# Substitutions in a nanobody directed at Clostridium botulinum DNA primase

Target, DNA primase from Clostridium botulinum (possibly a single domain): MLKVSFNYTDRFNQLCTMEHTYDKKVLESRNDIELLTEEFIMFLRSTGFKDEDIQKYVLKIINDKLK

Starting nanobody, numbered sequentially along the chain: EVQLVESGGGQVETGGSLRLSCQASGSIDSIFLMAWFRQRPGKEREFVATIIPRVDFPTYGSSVKGRFTISRDNAKSTVYLQMNSLKPEDTAVYYCYALQGNTESWGQGTQVTVSS

Predicted starting complex, target first:
């Protein structure tokens, strides 16, 4: 069983948290870096960032690796 | 290994629209990243759009942003590329791509031709 947790205390002292648990069957076809990337994007969304802003910083790095 | 089957290519006039489809073997929720690349005549293959299907998170190349939309349909195990406001410079072979567990898979390509 894999557990992923994120915690973020913002500049206004508000705590944002997210937690996900994966069973072993899901993990057999996925590697941890793929799952962590998906979880991080979901976490940024949950803290209130818009996709257009996340795209500028997170997936620009991923897109550069595809070249 | 993920098998990819492309469809939807063809000929269309400038300003027109086409929708490409890429059907993947198995569930696309287990595929980390799917993408469209294209190869224009006499040019190297270039990035067009990506999606992380499980979280529905798209990105776009600068030349197509605002005109093309990548999307997914989990029930059909399919990723789409909606191409609007097509220009003659969009003429290319379009390739579907998938990355799962460090394994890369490519489709055979589908021709898109945009006439003046």
């Amino acid at each position: 069983m894999l557990k992923v947790s994120f915690n973020y205390t913002d500049r206004f002292n508000q705590l944002c948290t997210m937690e996900h648990t994966y069973d072993k069957k899901v993990l057999e076809s996925r590697n941890d870096i793929e799952l962590l990337t998906e979880e991080f994007i979901m976490f940024l969304r949950s803290t209130g960032f818009k996709d257009e802003d996340i795209q500028k910083y997170v997936l620009k790095i991923i897109n550069d690796k595809l070249k | 290994e993920v098998q990819l089957v492309e469809s939807g290519g063809g000929q269309v006039e400038t300003g027109g629209s086409l929708r490409l489809s890429c059907q993947a073997s198995g569930s696309i929720d287990s595929i980390f990243l799917m993408a469209w690349f294209r190869q224009r005549p006499g040019k190297e293959r270039e990035f067009v759009a990506t999606i992380i299907p499980r979280v529905d998170f798209p990105t776009y190349g600068s030349s197509v942003k605002g005109r093309f939309t990548i999307s997914r349909d989990n029930a059909k195990s399919t990723v789409y590329l909606q191409m609007n406001s097509l220009k003659p410079e969009d003429t290319a072979v379009y390739y579907c791509y998938a990355l799962q567990g460090n394994t890369e898979s490519w489709g055979q390509g589908t021709q898109v031709t945009v006439s003046s």

All structures and binding changes described here were computational predictions, not experimental observations.

## 1. Candidate p.Arg54Trp + p.Phe57Tyr

The p.Arg54Trp + p.Phe57Tyr mutant was predicted to bind less avidly than the parent sequence (the best design so far) and was discarded. In CDR2, Arg54 had formed salt bridges with target Glu38 and Glu39, and Phe57 had packed against target Ile41, Asp51, Ile54 and Gln55. The mutant could not be placed reliably. Losing the positive charge was a plausible cause, although neither substitution was tested separately.

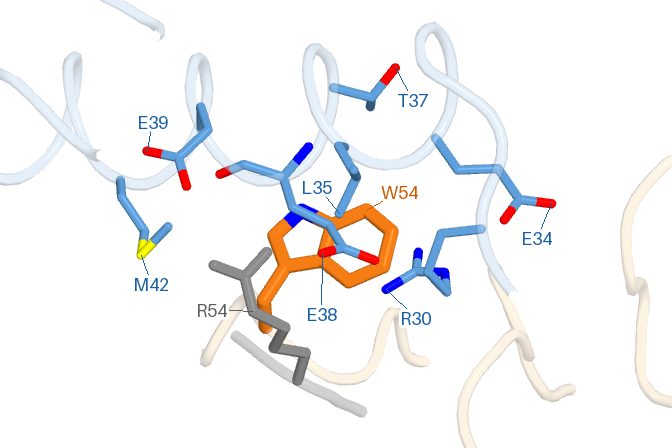
p.Arg54Trp overlaid on the parent pose near target Arg30, Glu38 and Glu39, with the old side chain gray, the new one orange and target residues blue. Dashes in these pictures mark polar contacts in a single prediction; a bond that most other predictions lack is treated as absent in the text.

## 2. Candidate p.Ser30Gly

The binder with p.Ser30Gly was expected to bind about as avidly as the parent sequence, which was retained. This CDR1 position hydrogen-bonded to target Arg30 through its backbone, which glycine did equally well.

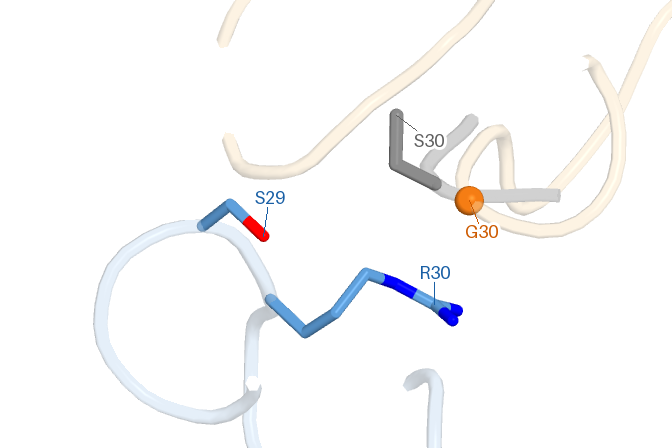
p.Ser30Gly beside target Ser29 and Arg30.

## 3. Candidate p.Asp29Arg + p.Gly101Asn

The pair p.Asp29Arg + p.Gly101Asn was computed to be favorable for binding and was carried forward. In CDR1, Arg29 only grazed target Arg30, giving up the backbone hydrogen bond of Asp29. In CDR3, Asn101 kept glycine's backbone bond to target Glu34, and binder Asn102 added another. Firmer CDR3 anchoring may have explained the gain.

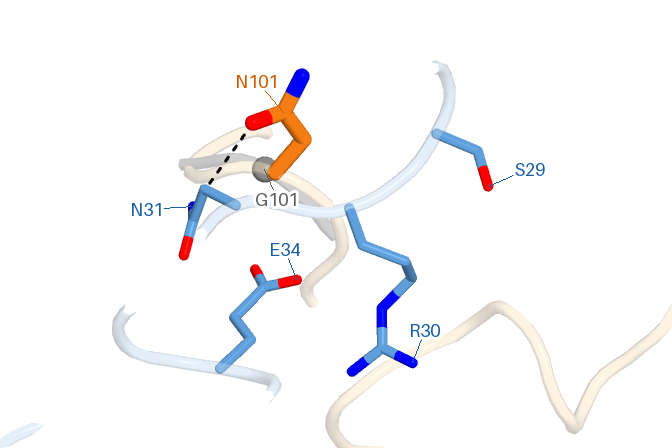
p.Gly101Asn among target Ser29, Arg30, Asn31 and Glu34.

## 4. Candidate p.Gln100Ala + p.Asn101Gly

The p.Gln100Ala + p.Asn101Gly variant was modelled as binding less tightly than the parent sequence and was dropped. Gln100 had brushed target Ser29 and Glu34, whereas alanine brushed only Glu34; Gly101 kept the backbone bond to Glu34. Elsewhere, binder Ser30 lost its bond to target Arg30, and binder Arg54 left target Tyr22 to pack against Arg30. Trimming both CDR3 side chains apparently unsettled the neighboring loops.

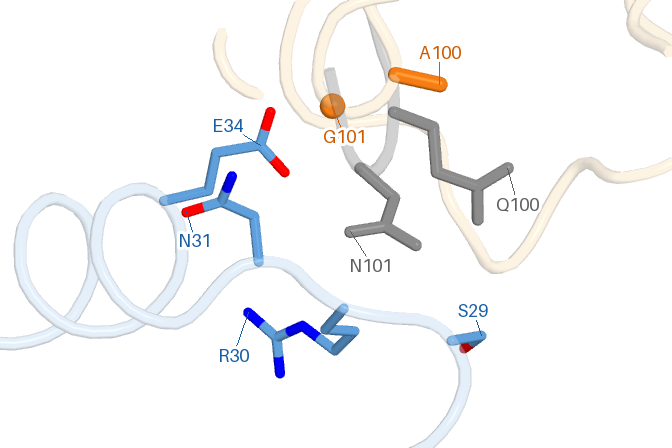
p.Gln100Ala + p.Asn101Gly near target Ser29, Asn31 and Glu34.

## 5. Candidate p.Ser30Asp + p.Ile52Leu

With p.Ser30Asp + p.Ile52Leu, the binder was expected to bind about as tightly, so the parent sequence stood. Asp30 preserved the backbone bond to target Arg30. In CDR2, Ile52 had packed against target Glu38 and Ile62, while leucine only skimmed target Ile41, suggesting that the isoleucine contacts contributed little.

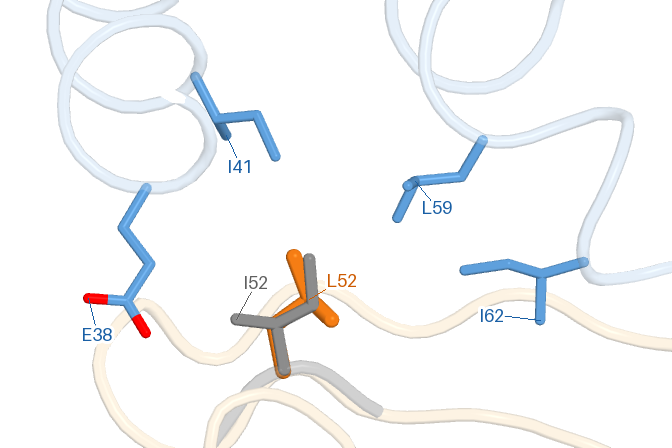
p.Ile52Leu near target Glu38, Ile41 and Ile62.

## 6. Candidate p.Thr59Ser

The p.Thr59Ser mutant was predicted to bind much as the parent sequence did and was not adopted. Removing the methyl group at this CDR2 position exchanged packing against target Leu59 for a hydrogen bond to target Asn63, apparently an even trade.

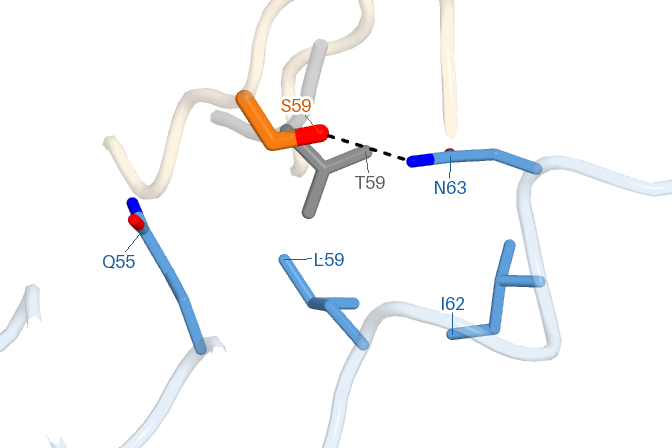
p.Thr59Ser beside target Leu59 and Asn63.

## 7. Candidate p.Ile52Tyr

The binder with p.Ile52Tyr was expected to bind more avidly and became the parent sequence. In place of isoleucine's contacts with target Glu38 and Ile62, tyrosine packed against target Leu59 and hydrogen-bonded to target Asn63. A long ring tipped with a hydroxyl seemed to suit these adjacent nonpolar and polar helix residues. Binder Val55 also gained contact with target Ile41, although binder Pro58 and Thr59 lost theirs with target Gln55 and Leu59, respectively.

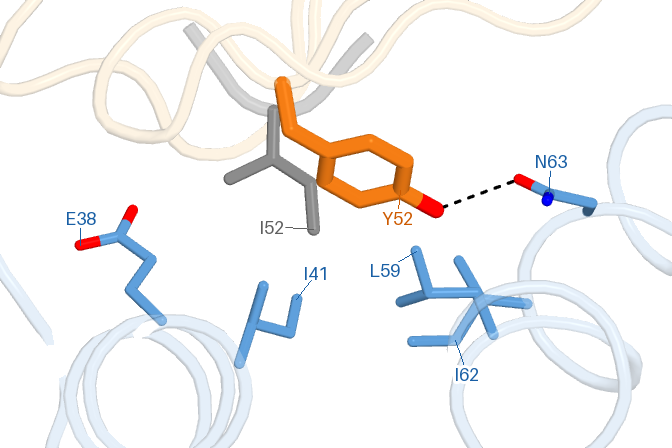
p.Ile52Tyr near target Leu59, Ile62 and Asn63.

## 8. Candidate p.Arg29Ser

The substitution p.Arg29Ser was computed to be roughly neutral for binding and was not kept. Both residues made only marginal contact with target Arg30, so the length and charge of arginine appeared dispensable.

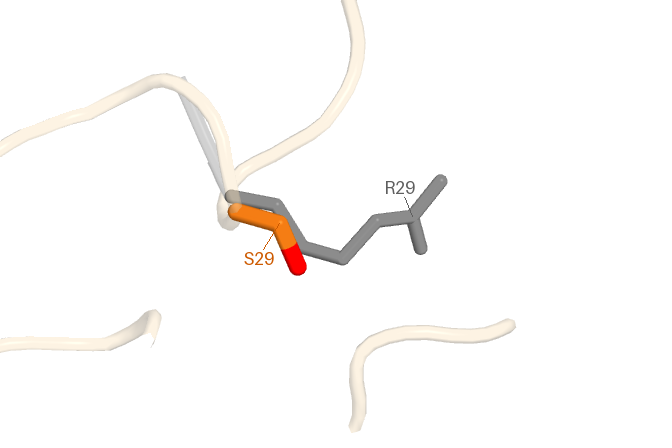
p.Arg29Ser, with no target residue close enough to be drawn.

## 9. Candidate p.Val55Ile

Taken alone, p.Val55Ile was predicted to give weaker binding than the parent sequence and was set aside. Like valine, isoleucine at this CDR2 position packed against target Glu38, Ile41 and Met42 and bonded through its backbone to target Arg45. However, binder Thr50 lost contact with target Leu66, and binder Tyr52 lost its bond to target Asn63. The extra carbon may have displaced the loop from an already snug site.

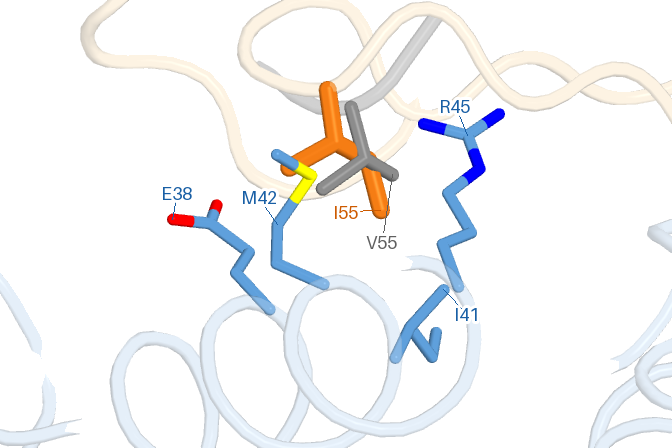
p.Val55Ile against target Glu38, Ile41, Met42 and Arg45.

## 10. Candidate p.Leu33Glu

With p.Leu33Glu, the binder was expected to bind far less tightly, and the parent sequence was retained. Leu33 in CDR1 had packed against target Leu66, and the variant yielded no dependable pose. A carboxylate was probably a poor substitute in this hydrophobic setting.

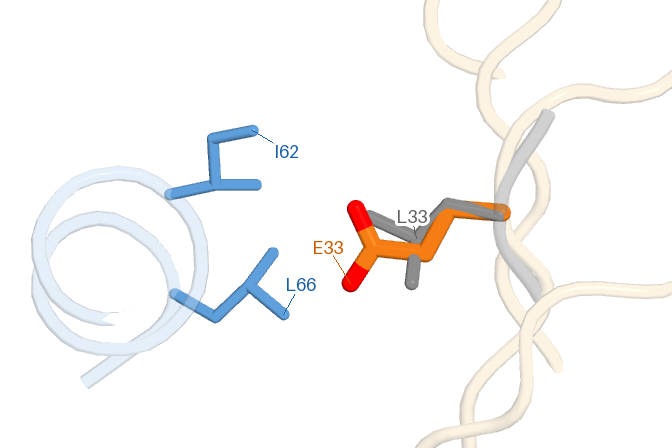
p.Leu33Glu overlaid on the parent pose near target Ile62 and Leu66.

## 11. Candidate p.Asn101Val

The p.Asn101Val mutant was predicted to bind far less avidly than the parent sequence and was discarded. Asn101 had hydrogen-bonded to the backbone of target Asn31 and, through its own backbone, to target Glu34. No reliable complex emerged with valine. Because glycine had also supported the Glu34 bond, valine's branching may have disturbed the loop in addition to removing the amide.

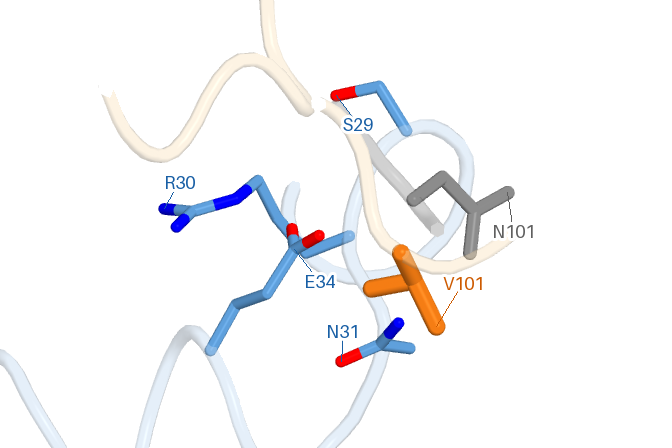
p.Asn101Val overlaid on the parent pose near target Asn31 and Glu34.

## 12. Candidate p.Phe32Asp + p.Tyr52Phe

The binder with p.Phe32Asp + p.Tyr52Phe was expected to bind far less avidly than the parent sequence and was not pursued. Phe32 in CDR1 had rested against target Glu34, Thr37, Glu38 and Ile62. The variant's pose was uncertain, but aspartate would have put negative charge beside two glutamates, and Phe52 lacked the hydroxyl for bonding to target Asn63. Either change, or both, could have been responsible.

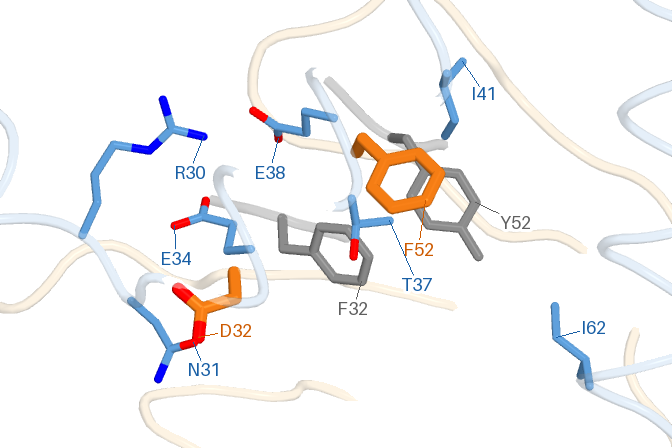
p.Phe32Asp + p.Tyr52Phe with target Glu34, Thr37, Glu38 and Ile62.

## 13. Candidate p.Phe57Met

The substitution p.Phe57Met was computed to be favorable for binding and entered the parent sequence. Methionine kept the ring's contacts with target Ile41, Asp51, Ile54 and Gln55, but not with target Leu59. Binder Pro58 regained a backbone bond to Gln55, binder Thr59 switched from packing against Gln55 to hydrogen-bonding with it, and binder Arg54 reached target Met42. The slimmer, flexible side chain may have let CDR2 settle more closely.

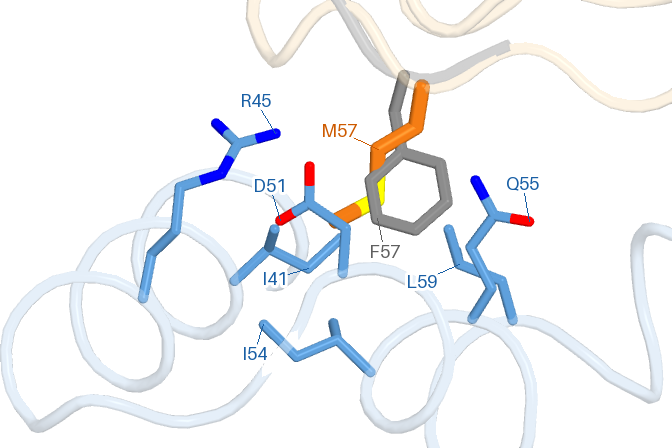
p.Phe57Met among target Ile41, Asp51, Ile54 and Gln55.

## 14. Candidate p.Leu33Phe

On its own, p.Leu33Phe was predicted to give far weaker binding than the parent sequence and was dropped. Phenylalanine packed against target Leu66 just as leucine had, so the contacts did not explain the loss. Together with the glutamate result, this suggested that size and shape mattered here as well as hydrophobicity.

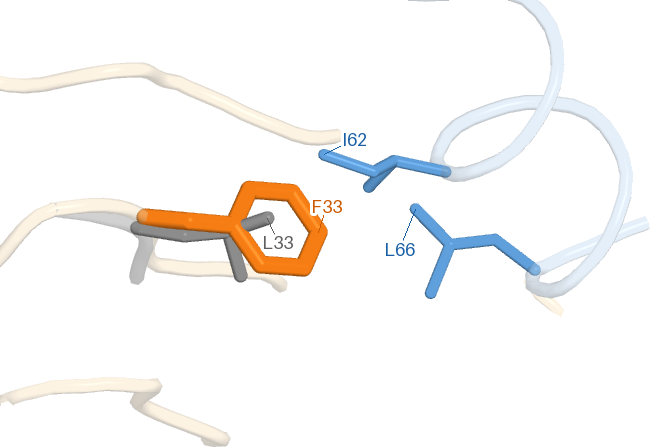
p.Leu33Phe near target Ile62 and Leu66.

## 15. Candidate p.Pro53Ile + p.Thr59Tyr

With p.Pro53Ile + p.Thr59Tyr, the binder was expected to bind more tightly, and both substitutions were carried forward. CDR2 position 53 had no persistent target contact before or after. Thr59 had hydrogen-bonded to target Gln55, whereas tyrosine lay along target Gln55 and Asn63 and bonded to target Lys67. Meanwhile, binder Leu33 and Met57 lost contact with target Leu66 and Ile41, respectively. Tyrosine's reach offered one explanation, but removing the proline could also have reshaped the loop.

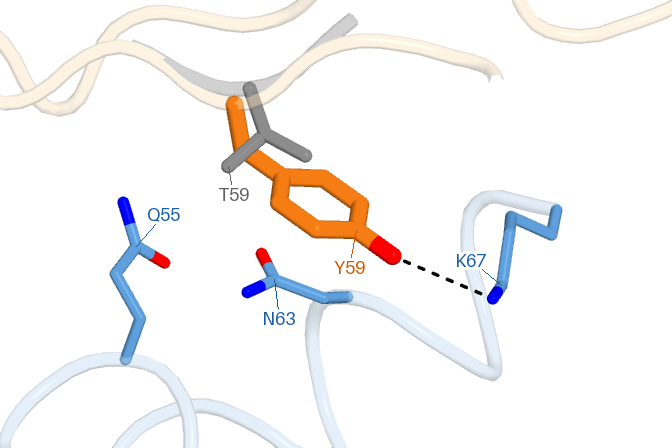
p.Thr59Tyr alongside target Gln55, Asn63 and Lys67.

## 16. Candidate p.Ser30Gln + p.Tyr59Leu

The p.Ser30Gln + p.Tyr59Leu mutant was predicted to bind less avidly than the parent sequence and was not adopted. Gln30 kept the backbone bond to target Arg30, packed against it and added a bond to target Ser29. Leu59 packed against target Gln55, Leu59 and Asn63 but could not hydrogen-bond to Lys67. Binder framework residue Phe47 shifted from target Leu66 and Lys67 to Asn63, among other rearrangements. Since position 30 had tolerated earlier changes, losing the tyrosine was the likelier cause, though it was not isolated.

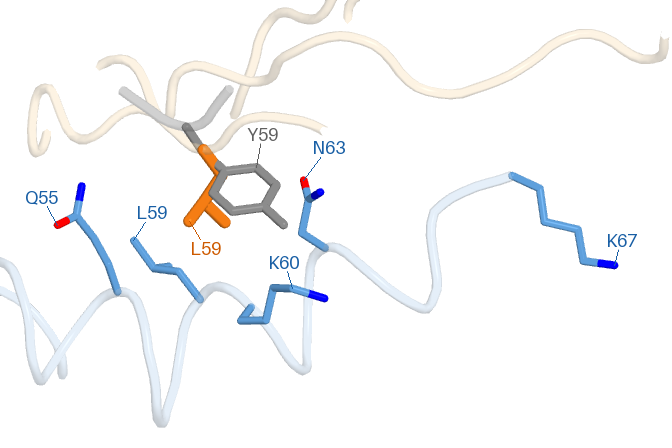
p.Tyr59Leu near target Gln55, Leu59, Asn63 and Lys67.

## 17. Candidate p.Arg29Asp + p.Met34Val

The binder with p.Arg29Asp + p.Met34Val was expected to bind about as avidly as the parent sequence, which was retained. Position 29 still only grazed target Arg30, and neither residue at CDR1 position 34 engaged the target consistently. Binder Ser30 and Tyr59 gained packing against target Arg30 and Lys67, respectively, while binder Asn101 lost packing against target Asn31, with no evident net effect.

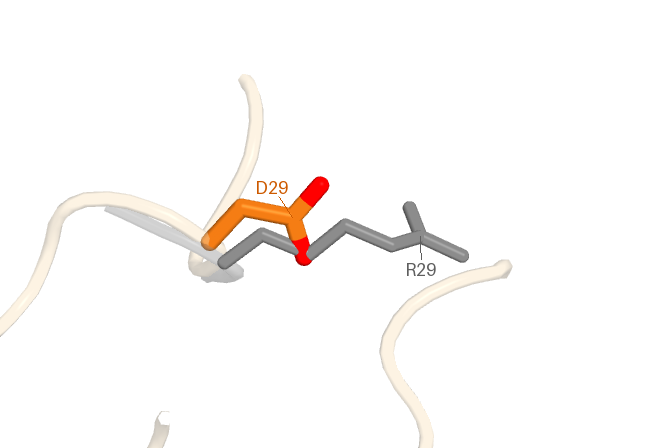
p.Arg29Asp, with no target residue near enough to be shown.

## 18. Candidate p.Arg29Asp

The single substitution p.Arg29Asp was computed to be roughly neutral for binding and was not kept. Aspartate lacked even arginine's slight contact with target Arg30, against which binder Ser30 now packed. This indifference to charge reversal suggested that the gain in candidate 3 had come mainly from p.Gly101Asn.

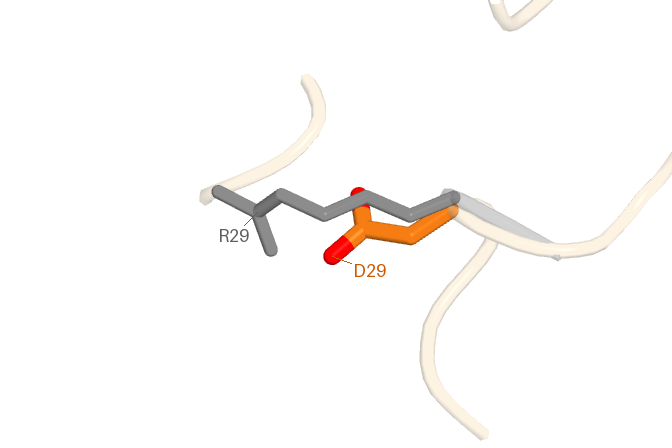
p.Arg29Asp, with no target residue within drawing range.

## Final design and target preferences

Candidate 15 was the best design overall: EVQLVESGGGQVETGGSLRLSCQASGSIRSIFLMAWFRQRPGKEREFVATIYIRVDMPYYGSSVKGRFTISRDNAKSTVYLQMNSLKPEDTAVYYCYALQNNTESWGQGTQVTVSS

It carried p.Asp29Arg + p.Ile52Tyr + p.Pro53Ile + p.Phe57Met + p.Thr59Tyr + p.Gly101Asn and was predicted to bind far better than the starting nanobody, with moderate confidence in the modelled interface.

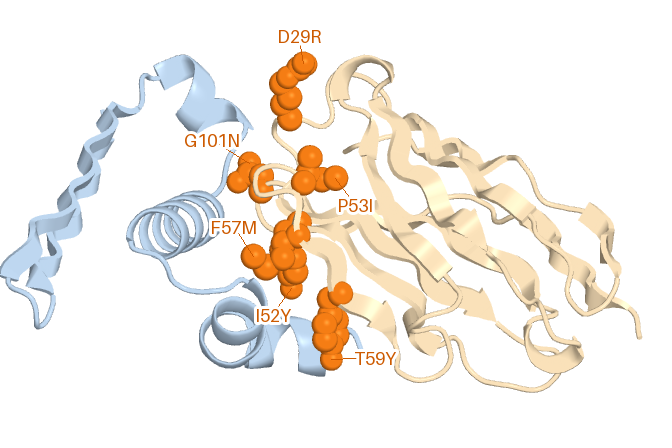
The final complex, with the target pale blue, the binder pale orange and side chains differing from the start shown as orange spheres.

The predictions favored a CDR2 fitted closely to the target's helices. Tyr52 combined packing against target Leu59 and Ile62 with a bond to Asn63, compact Val55 sat against target Glu38 and Ile41, and flexible Met57 met target Asp51, Ile54 and Gln55. Evidence from paired substitutions also supported Tyr59 reaching target Lys67, cationic Arg54 facing target Glu38 and Glu39, and aromatic Phe32 covering target Glu34, Thr37 and Glu38. In CDR3, polar Asn101 was preferred beside target Asn31 and Glu34. Binder framework residues Phe37 and Phe47 covered target Leu66 but were never varied.

Binder positions 29 and 30 appeared permissive. The predictions argued against replacing Leu33 with a charged or aromatic residue, enlarging Val55 or placing a branched hydrophobic residue at 101. Less directly, they disfavored an acid at 32 and the loss of either the charge at 54 or the tyrosine hydroxyls at 52 and 59.